Client: What chemical problem does this site pose? The target is a YwqK family antitoxin from a Helicobacter trogontum toxin-antitoxin system, and the binder is a nanobody.

Target sequence: MRNLTKLICGAFILYTTSYADGLKECKGKEDKIKGCIEIRYNEEDLGEGTIVKERYEAPYKNGVKEGIERKYSGYDGGEYLSAETPYKNGKKEGIEKQYHPDESLFIESLYTNDKREGITKFYYENGNLWRELPFKDDELNGVLIEYYENENLQKETPLKNGKIEGIAKEYHKNGNLLAETLYKNNEKESIAKIYRENGSLTASITYQNDKAIEGKCSNGKALTRAHLHNIENNGGSIDEICN

Starting nanobody: QVQLVESGGGLVQPGGSLRLSCAASGSLIEYFPMGWYRQAPGKQRELVAHISIRGKTDYADSVKGRFTISRDNAKNTVYLQMNSLKPEDTAVYYCNEDDNLNPGFAVSRSEPSGSWGQGTQVTVSS

Predicted structure:
């Protein structure tokens, strides 16, 4: 097997070779019909002395990609398995896996015929689920879900045809509801209700065409235009205002 | 372990153009909102341009019509095309990978949530 360590952080080349699939390296067109692994290299200078070296191991059969393509990403002194991409008949088909630099699972993407279909999952470095992105035909469609690192729900965002449509919900770390916000065609509408960690109502904010037009604390205090501006533009604390 | 590296800054005359790039590793930018921010000497960092995971763009009023944010998911790179540059555009420009997929009420949207690059200097001569 040809050693390309001049283009690769050579310490890891042997554990990631084409022999893992039982296929030999491609030597010509006939090999791609019968079955072989093509090795490709890419090098990208990110700037400031940061060089990313990429090595792809792409399996071929019947002249097209067939099986799991493996991508190895590196920086000075080493490389790690950064992606595993399943191909069937030249197209992405099945679960693509992408990894953090420590090779823990980062993303699982479900593909059908080169397009994302179903749930793409993200994981924290501790292995807990971070995000679920619902795809249909490569577009976000369904409920986008985010989790805190403690595995409690953080946010639910309903999407239809790539736009927020319906009630988005936010949760406190303890699992209690934090907010409900109605969206129509990506725009906030009607009354958003915001709650304390103990479940009691803190405030209500009325939206029209994505603009907060009024709001009040649960104790009856009206929110000023300055309060509303701060909440919408800077994420000001409603608890601080409504005490 | 996300790395964001800005490039493409430099010295340019008024009316000129620059294209900034932000290359990412350890993350996939297609799954995060991305932004360009700038900080002039003695001023606070300010938003310049933002692009959502759905492709919706937002710009500061001072740059609308002159700057365009875009991304190339295959190259894992975000761009800022800056046209008709003015001396007041002089600043260090930072790339940001935003942790907030859909902003809400839970926390202050402070500028340092998520990952930042080291910055690239843009100087428009006066």
């Amino acid at each position: 097997m040809r050693n390309l360590t001049k283009l690769i952080c050579g310490a890891f080349i042997l554990y990631t070779t084409s022999y893992a699939d039982g296929l030999k390296e491609c030597k010509g067109k006939e090999d791609k019909i019968k079955g072989c692994i093509e090795i490709r290299y890419n090098e990208e200078d990110l700037g400031e002395g940061t060089i990313v070296k990429e090595r792809y191991e792409a399996p071929y059969k019947n002249g097209v990609k067939e099986g799991i393509e493996r991508k190895y990403s590196g920086y000075d002194g080493g490389e790690y398995l950064s992606a595993e991409t399943p191909y069937k008949n030249g197209k992405k088909e099945g679960i693509e896996k992408q990894y953090h630099p420590d090779e823990s699972l980062f993303i699982e993407s479900l593909y059908t015929n080169d397009k994302r279909e179903g749930i793409t999952k993200f994981y924290y470095e501790n292995g807990n689920l971070w995000r679920e992105l619902p795809f249909k035909d490569d577009e976000l469609n369904g409920v986008l879900i985010e989790y805190y690192e403690n595995e409690n729900l953080q946010k639910e965002t309903p999407l239809k045809n790539g736009k927020i449509e319906g009630i988005a919900k936010e949760y406190h770390k303890n699992g209690n509801l934090l907010a409900e916000t109605l969206y129509k065609n990506n725009e906030k509408e009607s009354i958003a209700k915001i709650y304390r960690e103990n479940g009691s109502l803190t405030a209500s904010i009325t939206y029209q065409n994505d603009k907060a037009i009024e709001g009040k604390c649960s104790n009856g205090k009206a929110l000023t235009r300055a309060h509303l501006h701060n909440i919408e533009n800077n994420g000001g604390s409603i608890d601080e205002i409504c005490n | 372990q996300v790395q964001l590296v800005e490039s493409g800054g430099g010295l340019v005359q008024p009316g000129g153009s620059l294209r900034l790039s932000c290359a990412a590793s350890g993350s996939l930018i297609e799954y995060f909102p991305m932004g360009w921010y700038r900080q002039a000497p003695g001023k606070q960092r300010e938003l310049v341009a933002h692009i959502s995971i759905r492709g919706k763009t937002d710009y500061a009023d001072s740059v609308k019509g002159r700057f365009t944010i875009s991304r190339d998911n295959a190259k894992n790179t975000v761009y800022l095309q800056m046209n008709s540059l003015k001396p007041e555009d002089t600043a260090v420009y930072y790339c940001n990978e935003d942790d907030n997929l859909n902003p809400g009420f839970a926390v202050s949207r402070s500028e340092p949530s998520g990952s930042w690059g080291q910055g690239t200097q843009v100087t428009v001569s006066s």

Consultant: The site is a broad surface, largely of strands, where aromatic and aliphatic side chains lie among charged ones. A binder has to cover the oily patches without stranding polar groups away from water. The structures and binding changes discussed here are a computational model's predictions, not observations. Numbering is sequential along each chain and follows no antibody scheme.

Client: What happens with Tyr31 to Arg, in the nanobody's first binding loop, CDR1?

Consultant: Tyr31 rests against target Ile107, Phe122 and Leu133 and hydrogen bonds to target Arg116. The substitution greatly reduces predicted binding, so the starting design remains our baseline, the best so far. The variant has no reliable placement on the target. Arginine probably fits badly because it brings a charge into a hydrophobic patch beside another arginine.

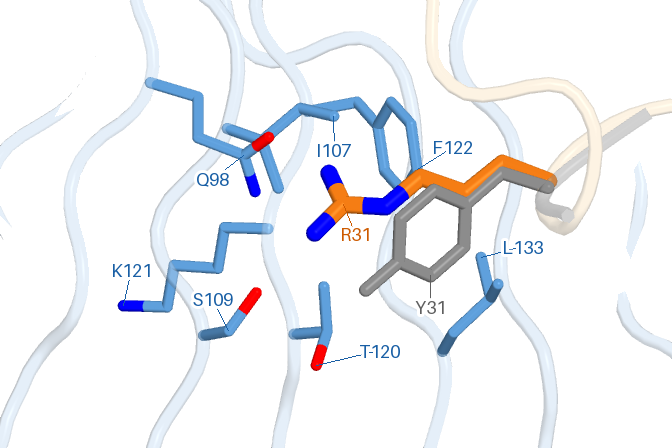
Tyr31 to Arg, with the old side chain gray, the new one orange and target residues, including Ile107, Phe122 and Leu133, blue. Throughout, dashed lines are the polar contacts of just the one model drawn; a bond that most other predictions lack is treated as absent in the text.

Client: And Leu101 to Pro, in CDR3?

Consultant: Leu101 lies against target Arg131, Leu144 and Glu146. Computed binding goes down, and leucine stays. No dependable pose emerges, but proline would offer less reach toward those side chains and restrict the loop's backbone.

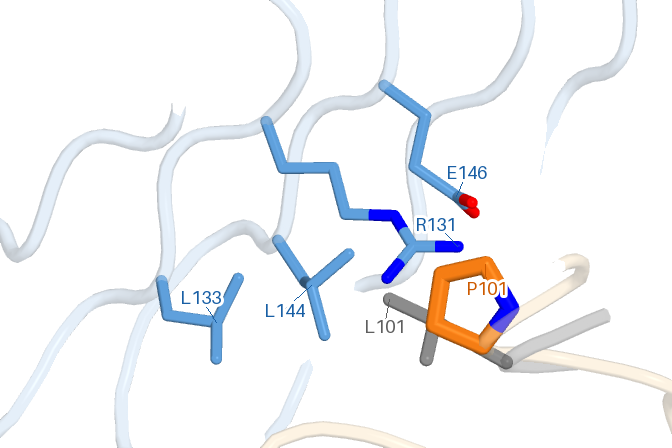
Leu101 to Pro, near target Arg131, Leu144 and Glu146.

Client: What about Pro103 to Tyr, in the same loop?

Consultant: Pro103 only grazes target Lys155. Predicted binding is improved, and this design becomes the baseline. The Tyr103 backbone hydrogen bonds to Lys155, and binder Leu101 gains a backbone bond to target Glu146. Meanwhile binder Phe32 leaves target Phe106, and binder Arg109 loses its backbone bond to target Asn234. Removing proline may help the loop settle, though tyrosine's own side chain could matter too.

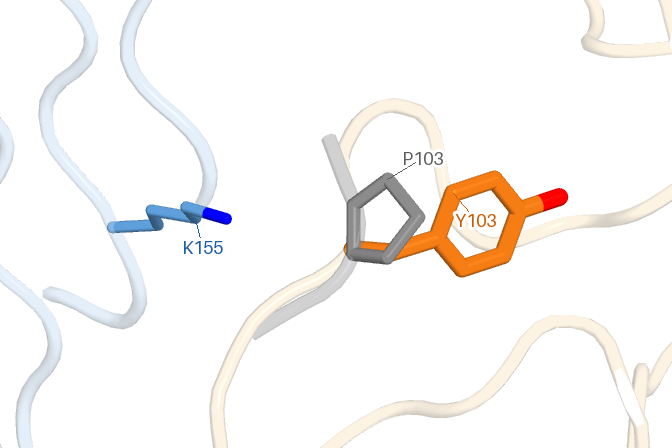
Pro103 to Tyr, beside target Lys155.

Client: How does the charge reversal Arg54 to Glu fare?

Consultant: Arg54, in CDR2, touches target Ile164. The glutamate version is a better predicted binder and is carried forward. It keeps that contact and adds target Leu159, although binder Leu101 loses its new backbone bond. No salt bridge appears, so the contacts explain little. A negative charge may be more comfortable near target Lys163.

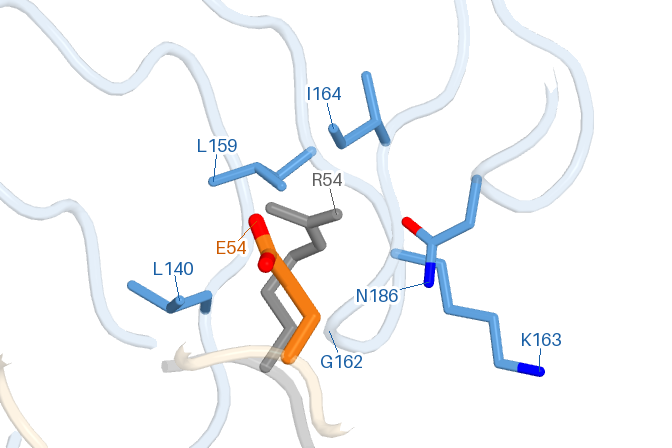
Arg54 to Glu, with target Leu159, Lys163 and Ile164.

Client: What does Leu101 to Ser do?

Consultant: In this baseline, Leu101 leans on target Arg131 and Glu146. Serine is predicted to diminish binding sharply, so it is dropped. The model cannot place this design with confidence. A small polar group presumably fails to cover the carbon-rich stems of those charged target residues.

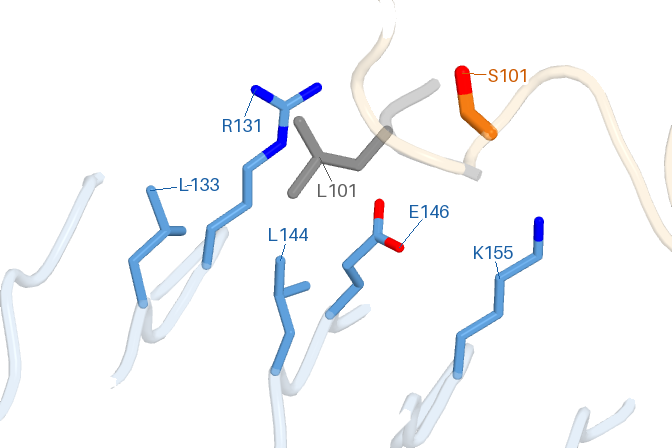
Leu101 to Ser, near target Arg131, Leu144 and Glu146.

Client: And Ala106 to Arg, further along CDR3?

Consultant: Ala106 makes only glancing contact with target Glu170 and Leu178. Computed binding goes down steeply, and the baseline stands. There is no trustworthy pose to inspect. Although a nearby glutamate might seem to invite arginine, there may be too little room for so long a side chain.

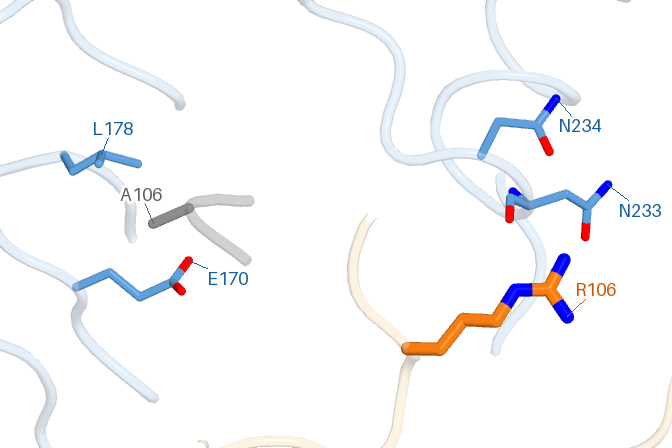
Ala106 to Arg, with target Glu170, Leu178, Asn233 and Asn234.

Client: What about Ser108 to Thr?

Consultant: This CDR3 serine hydrogen bonds to the backbone of target Asn234. Threonine gives a poorer predicted binder and is not kept. It bonds instead to target Glu170 and nestles against that residue and Leu178, while binder Tyr103 gains a backbone bond to target Tyr183. The added methyl may steer the loop into a less favorable arrangement despite those new contacts.

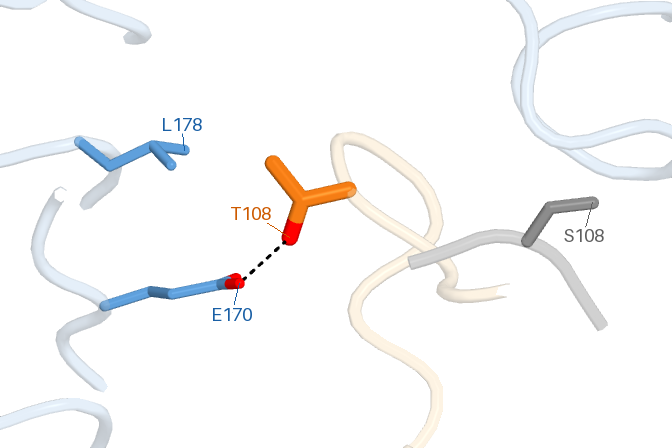
Ser108 to Thr, beside target Glu170 and Leu178.

Client: How does Glu30 to Ser come out?

Consultant: Glu30, in CDR1, forms a salt bridge with target Arg116. The substitution is predicted to boost binding greatly, and it joins the baseline. Ser30 has no lasting target contact, but neighboring Tyr31 now lies against Arg116 and hydrogen bonds to target Ser109. Binder Tyr103 also reaches target Thr157. In exchange, binder Glu54 loses target Leu159, and binder Phe105 loses target Ala179 and Ala192. A salt bridge can be worth little when water competes for both charges, and giving this one up plausibly lets Tyr31 sit better.

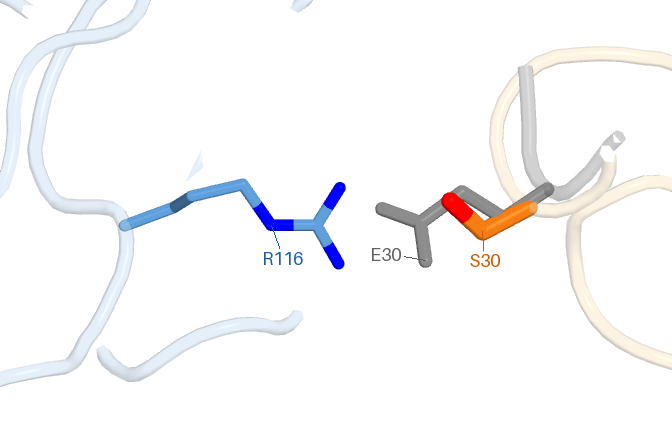
Glu30 to Ser, beside target Arg116.

Client: What happens with Ile53 to Glu, in CDR2?

Consultant: Ile53 sits against target Leu140. Predicted binding is severely reduced, so isoleucine stays. The variant finds no convincing pose. Pressing a carboxylate against leucine would cost it water without supplying a partner, which may be why glutamate suits position 54 but not its neighbor.

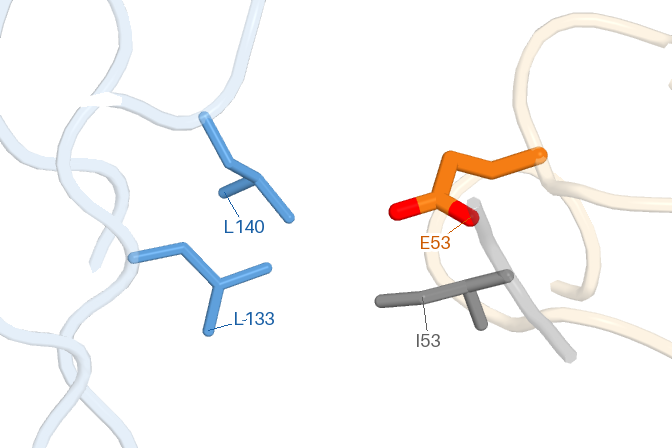
Ile53 to Glu, near target Leu133 and Leu140.

Client: And Ala106 to Arg on the present baseline?

Consultant: Here the Ala106 backbone hydrogen bonds to target Glu170. Arginine again makes a much poorer predicted binder and is discarded. Its placement is again uncertain. The same result in both backgrounds supports the inference that this position has little tolerance for bulk or positive charge.

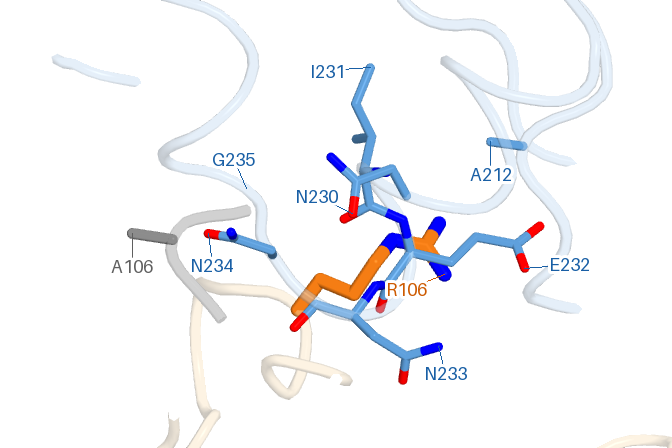
Ala106 to Arg, with target Ile231, Glu232, Asn233 and Asn234.

Client: What about Leu101 to Met?

Consultant: Leu101 now touches target Arg131, Leu144 and Glu146. Computed binding goes far down, leaving the baseline as it is. Methionine touches the same residues, but the backbone bonds from binder Tyr103 to target Lys155 and from binder Ala106 to target Glu170 disappear, as does the contact of binder Phe105 with target Gly235. Taken with proline and serine, this suggests that leucine's branched shape supports the loop in a way hydrophobicity alone cannot.

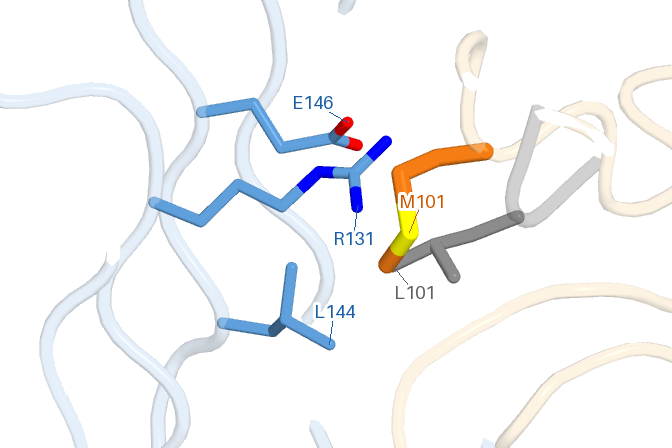
Leu101 to Met, with target Arg131, Leu144 and Glu146.

Client: How does Asn100 to Gln fare?

Consultant: Asn100, in CDR3, just brushes target Arg131 and Lys155. Lengthening it strongly reduces predicted binding, so asparagine is retained. Gln100 holds no steady contact, and the nanobody shifts. Binder Val5, Ser25 and Lys56 lose their respective contacts with target Gly47, Val52 and Asn186, while binder Leu28 meets target Phe106 and binder Phe105 meets target Ala179. Asparagine may help shape the loop, since its own target contacts hardly explain the effect.

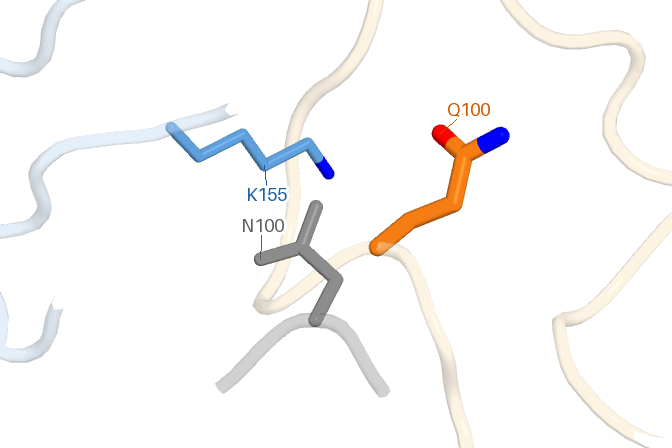
Asn100 to Gln, near target Lys155.

Client: And Phe32 to Ser, back in CDR1?

Consultant: Phe32 rests on target Trp130. The design is a far poorer predicted binder and is set aside. Ser32 hydrogen bonds to target Arg131, and the pose moves. Binder Phe105 gains target Ala179, but binder Lys56, Asp99 and Leu101 lose their respective contacts with target Asn186, Arg131 and Leu144. The new bond apparently cannot replace aromatic packing.

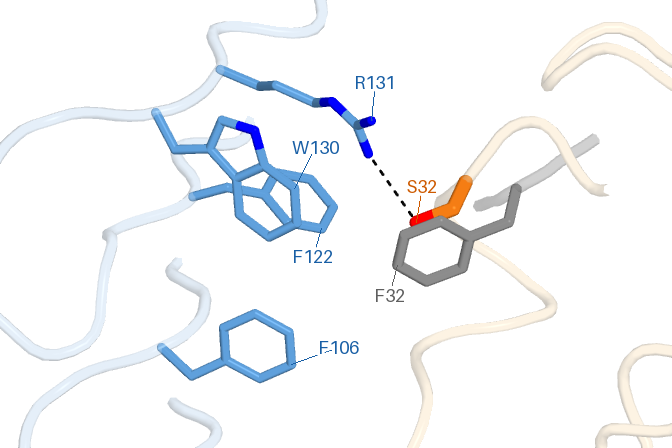
Phe32 to Ser, with target Phe106, Phe122, Trp130 and Arg131.

Client: What does Gly104 to Asn do?

Consultant: This CDR3 glycine hydrogen bonds through its backbone to target Tyr183 and Lys188. Asparagine is predicted to diminish binding greatly, so glycine stays. Asn104 scarcely reaches Lys188, binder Tyr103 leaves target Thr157, and binder Phe105 loses target Glu170 and Gly235. New bonds from binder Gln1 to target Tyr80 and binder Asp61 to target His229 do not compensate. The loop probably needs glycine's small size or unusual backbone freedom here.

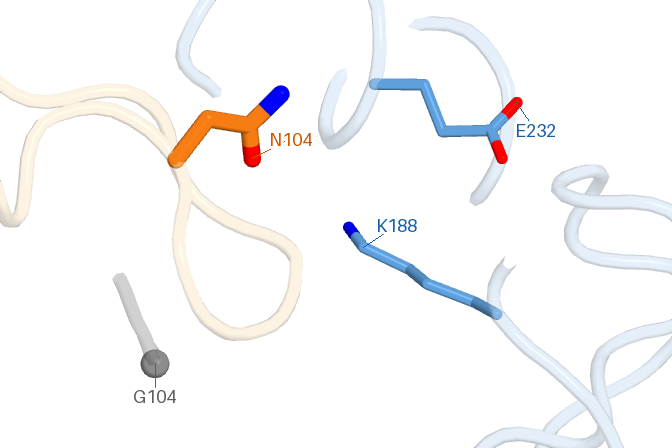
Gly104 to Asn, near target Lys188 and Glu232.

Client: What about Tyr103 to Phe?

Consultant: Tyr103 lies against target Thr157 and Ile164, with its backbone bonded to target Lys155. Without the hydroxyl, computed binding goes down sharply, and tyrosine is kept. Phe103 preserves the packing but loses the bond. Binder Tyr31 loses target Leu133, and binder Phe105 loses target Ile231. Binder Phe32 gains target Phe122, binder Glu54 gains target Leu140 and Gly162, and binder Asp58 moves clear of the like-charged target Asp210. Tyrosine thus seems to offer more than the removal of proline, although no direct contact explains the hydroxyl's role.

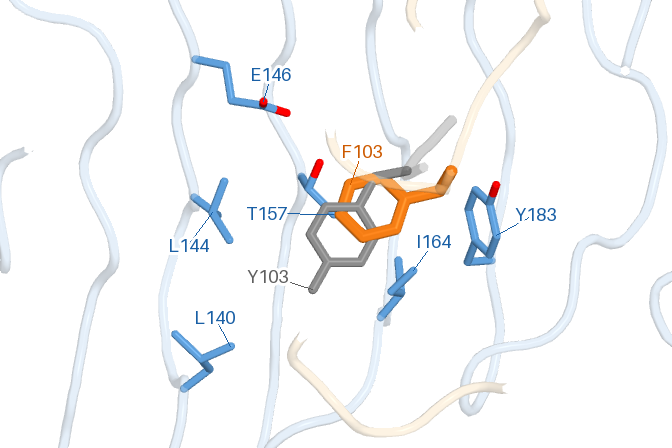
Tyr103 to Phe, with target Glu146, Thr157, Ile164 and Tyr183.

Client: And Arg109 to Asn?

Consultant: Arg109, in CDR3, hydrogen bonds to the backbone of target Glu232 and holds target Asn233 through both backbone and side chain. Predicted binding is heavily reduced, and the baseline stands. Asn109 only skims target Gly235 and Ser237, and the pose shifts. Binder Tyr31 and Gly104 lose their respective bonds to target Arg116 and Tyr183, and binder Phe105 leaves Gly235. Arginine's reach likely helps fasten the loop to this target helix.

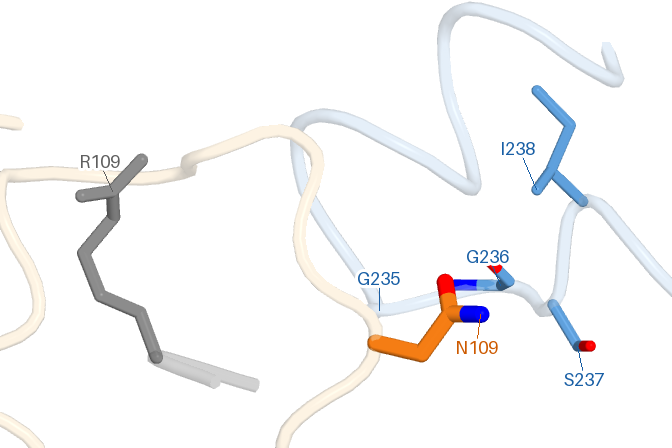
Arg109 to Asn, near target Gly235, Gly236, Ser237 and Ile238.

Client: Which design is best overall?

Consultant: The one combining Glu30 to Ser, Arg54 to Glu and Pro103 to Tyr. It is a far better predicted binder than the start, and its interface is modelled with confidence.

Its sequence: QVQLVESGGGLVQPGGSLRLSCAASGSLISYFPMGWYRQAPGKQRELVAHISIEGKTDYADSVKGRFTISRDNAKNTVYLQMNSLKPEDTAVYYCNEDDNLNYGFAVSRSEPSGSWGQGTQVTVSS

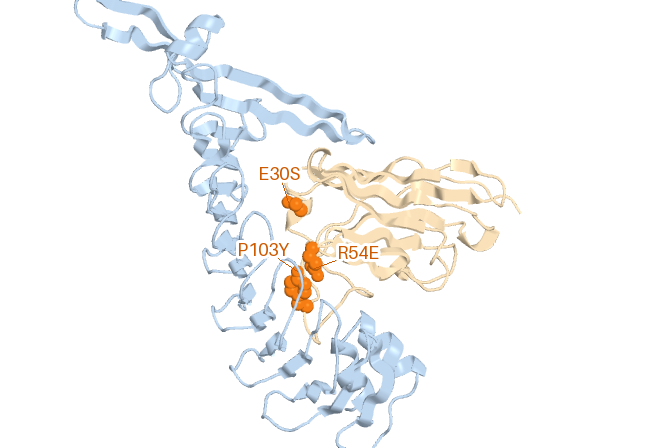
The whole final complex, with the target pale blue, the binder pale orange and the side chains that differ from the start as orange spheres.

Client: So what does this target want from a binder?

Consultant: The predictions favor well-fitted hydrophobic side chains across its strands: binder Tyr31 on the patch around target Ile107 and Phe122, an aromatic ring at binder position 32 on target Trp130, binder Ile53 on target Leu140, and specifically leucine at binder position 101. Beside these, they prefer serine to glutamate at 30 and glutamate to arginine at 54.

They also favor a CDR3 whose backbone can hydrogen bond to target Lys155, Glu170, Tyr183 and Lys188. In the binder, that goes with Asn100, Tyr103 with its hydroxyl, and small residues at 104, 106 and 108. Binder Phe105, never varied here, covers target Ile194, Ile231 and Ile238, while binder Arg109 grips the helix.

The predictions argue against putting charges on the oily patches, adding bulk at the small CDR3 positions, and assuming that a similar side chain or an extra contact will help. How well the loops sit appears to matter more than any one added bond.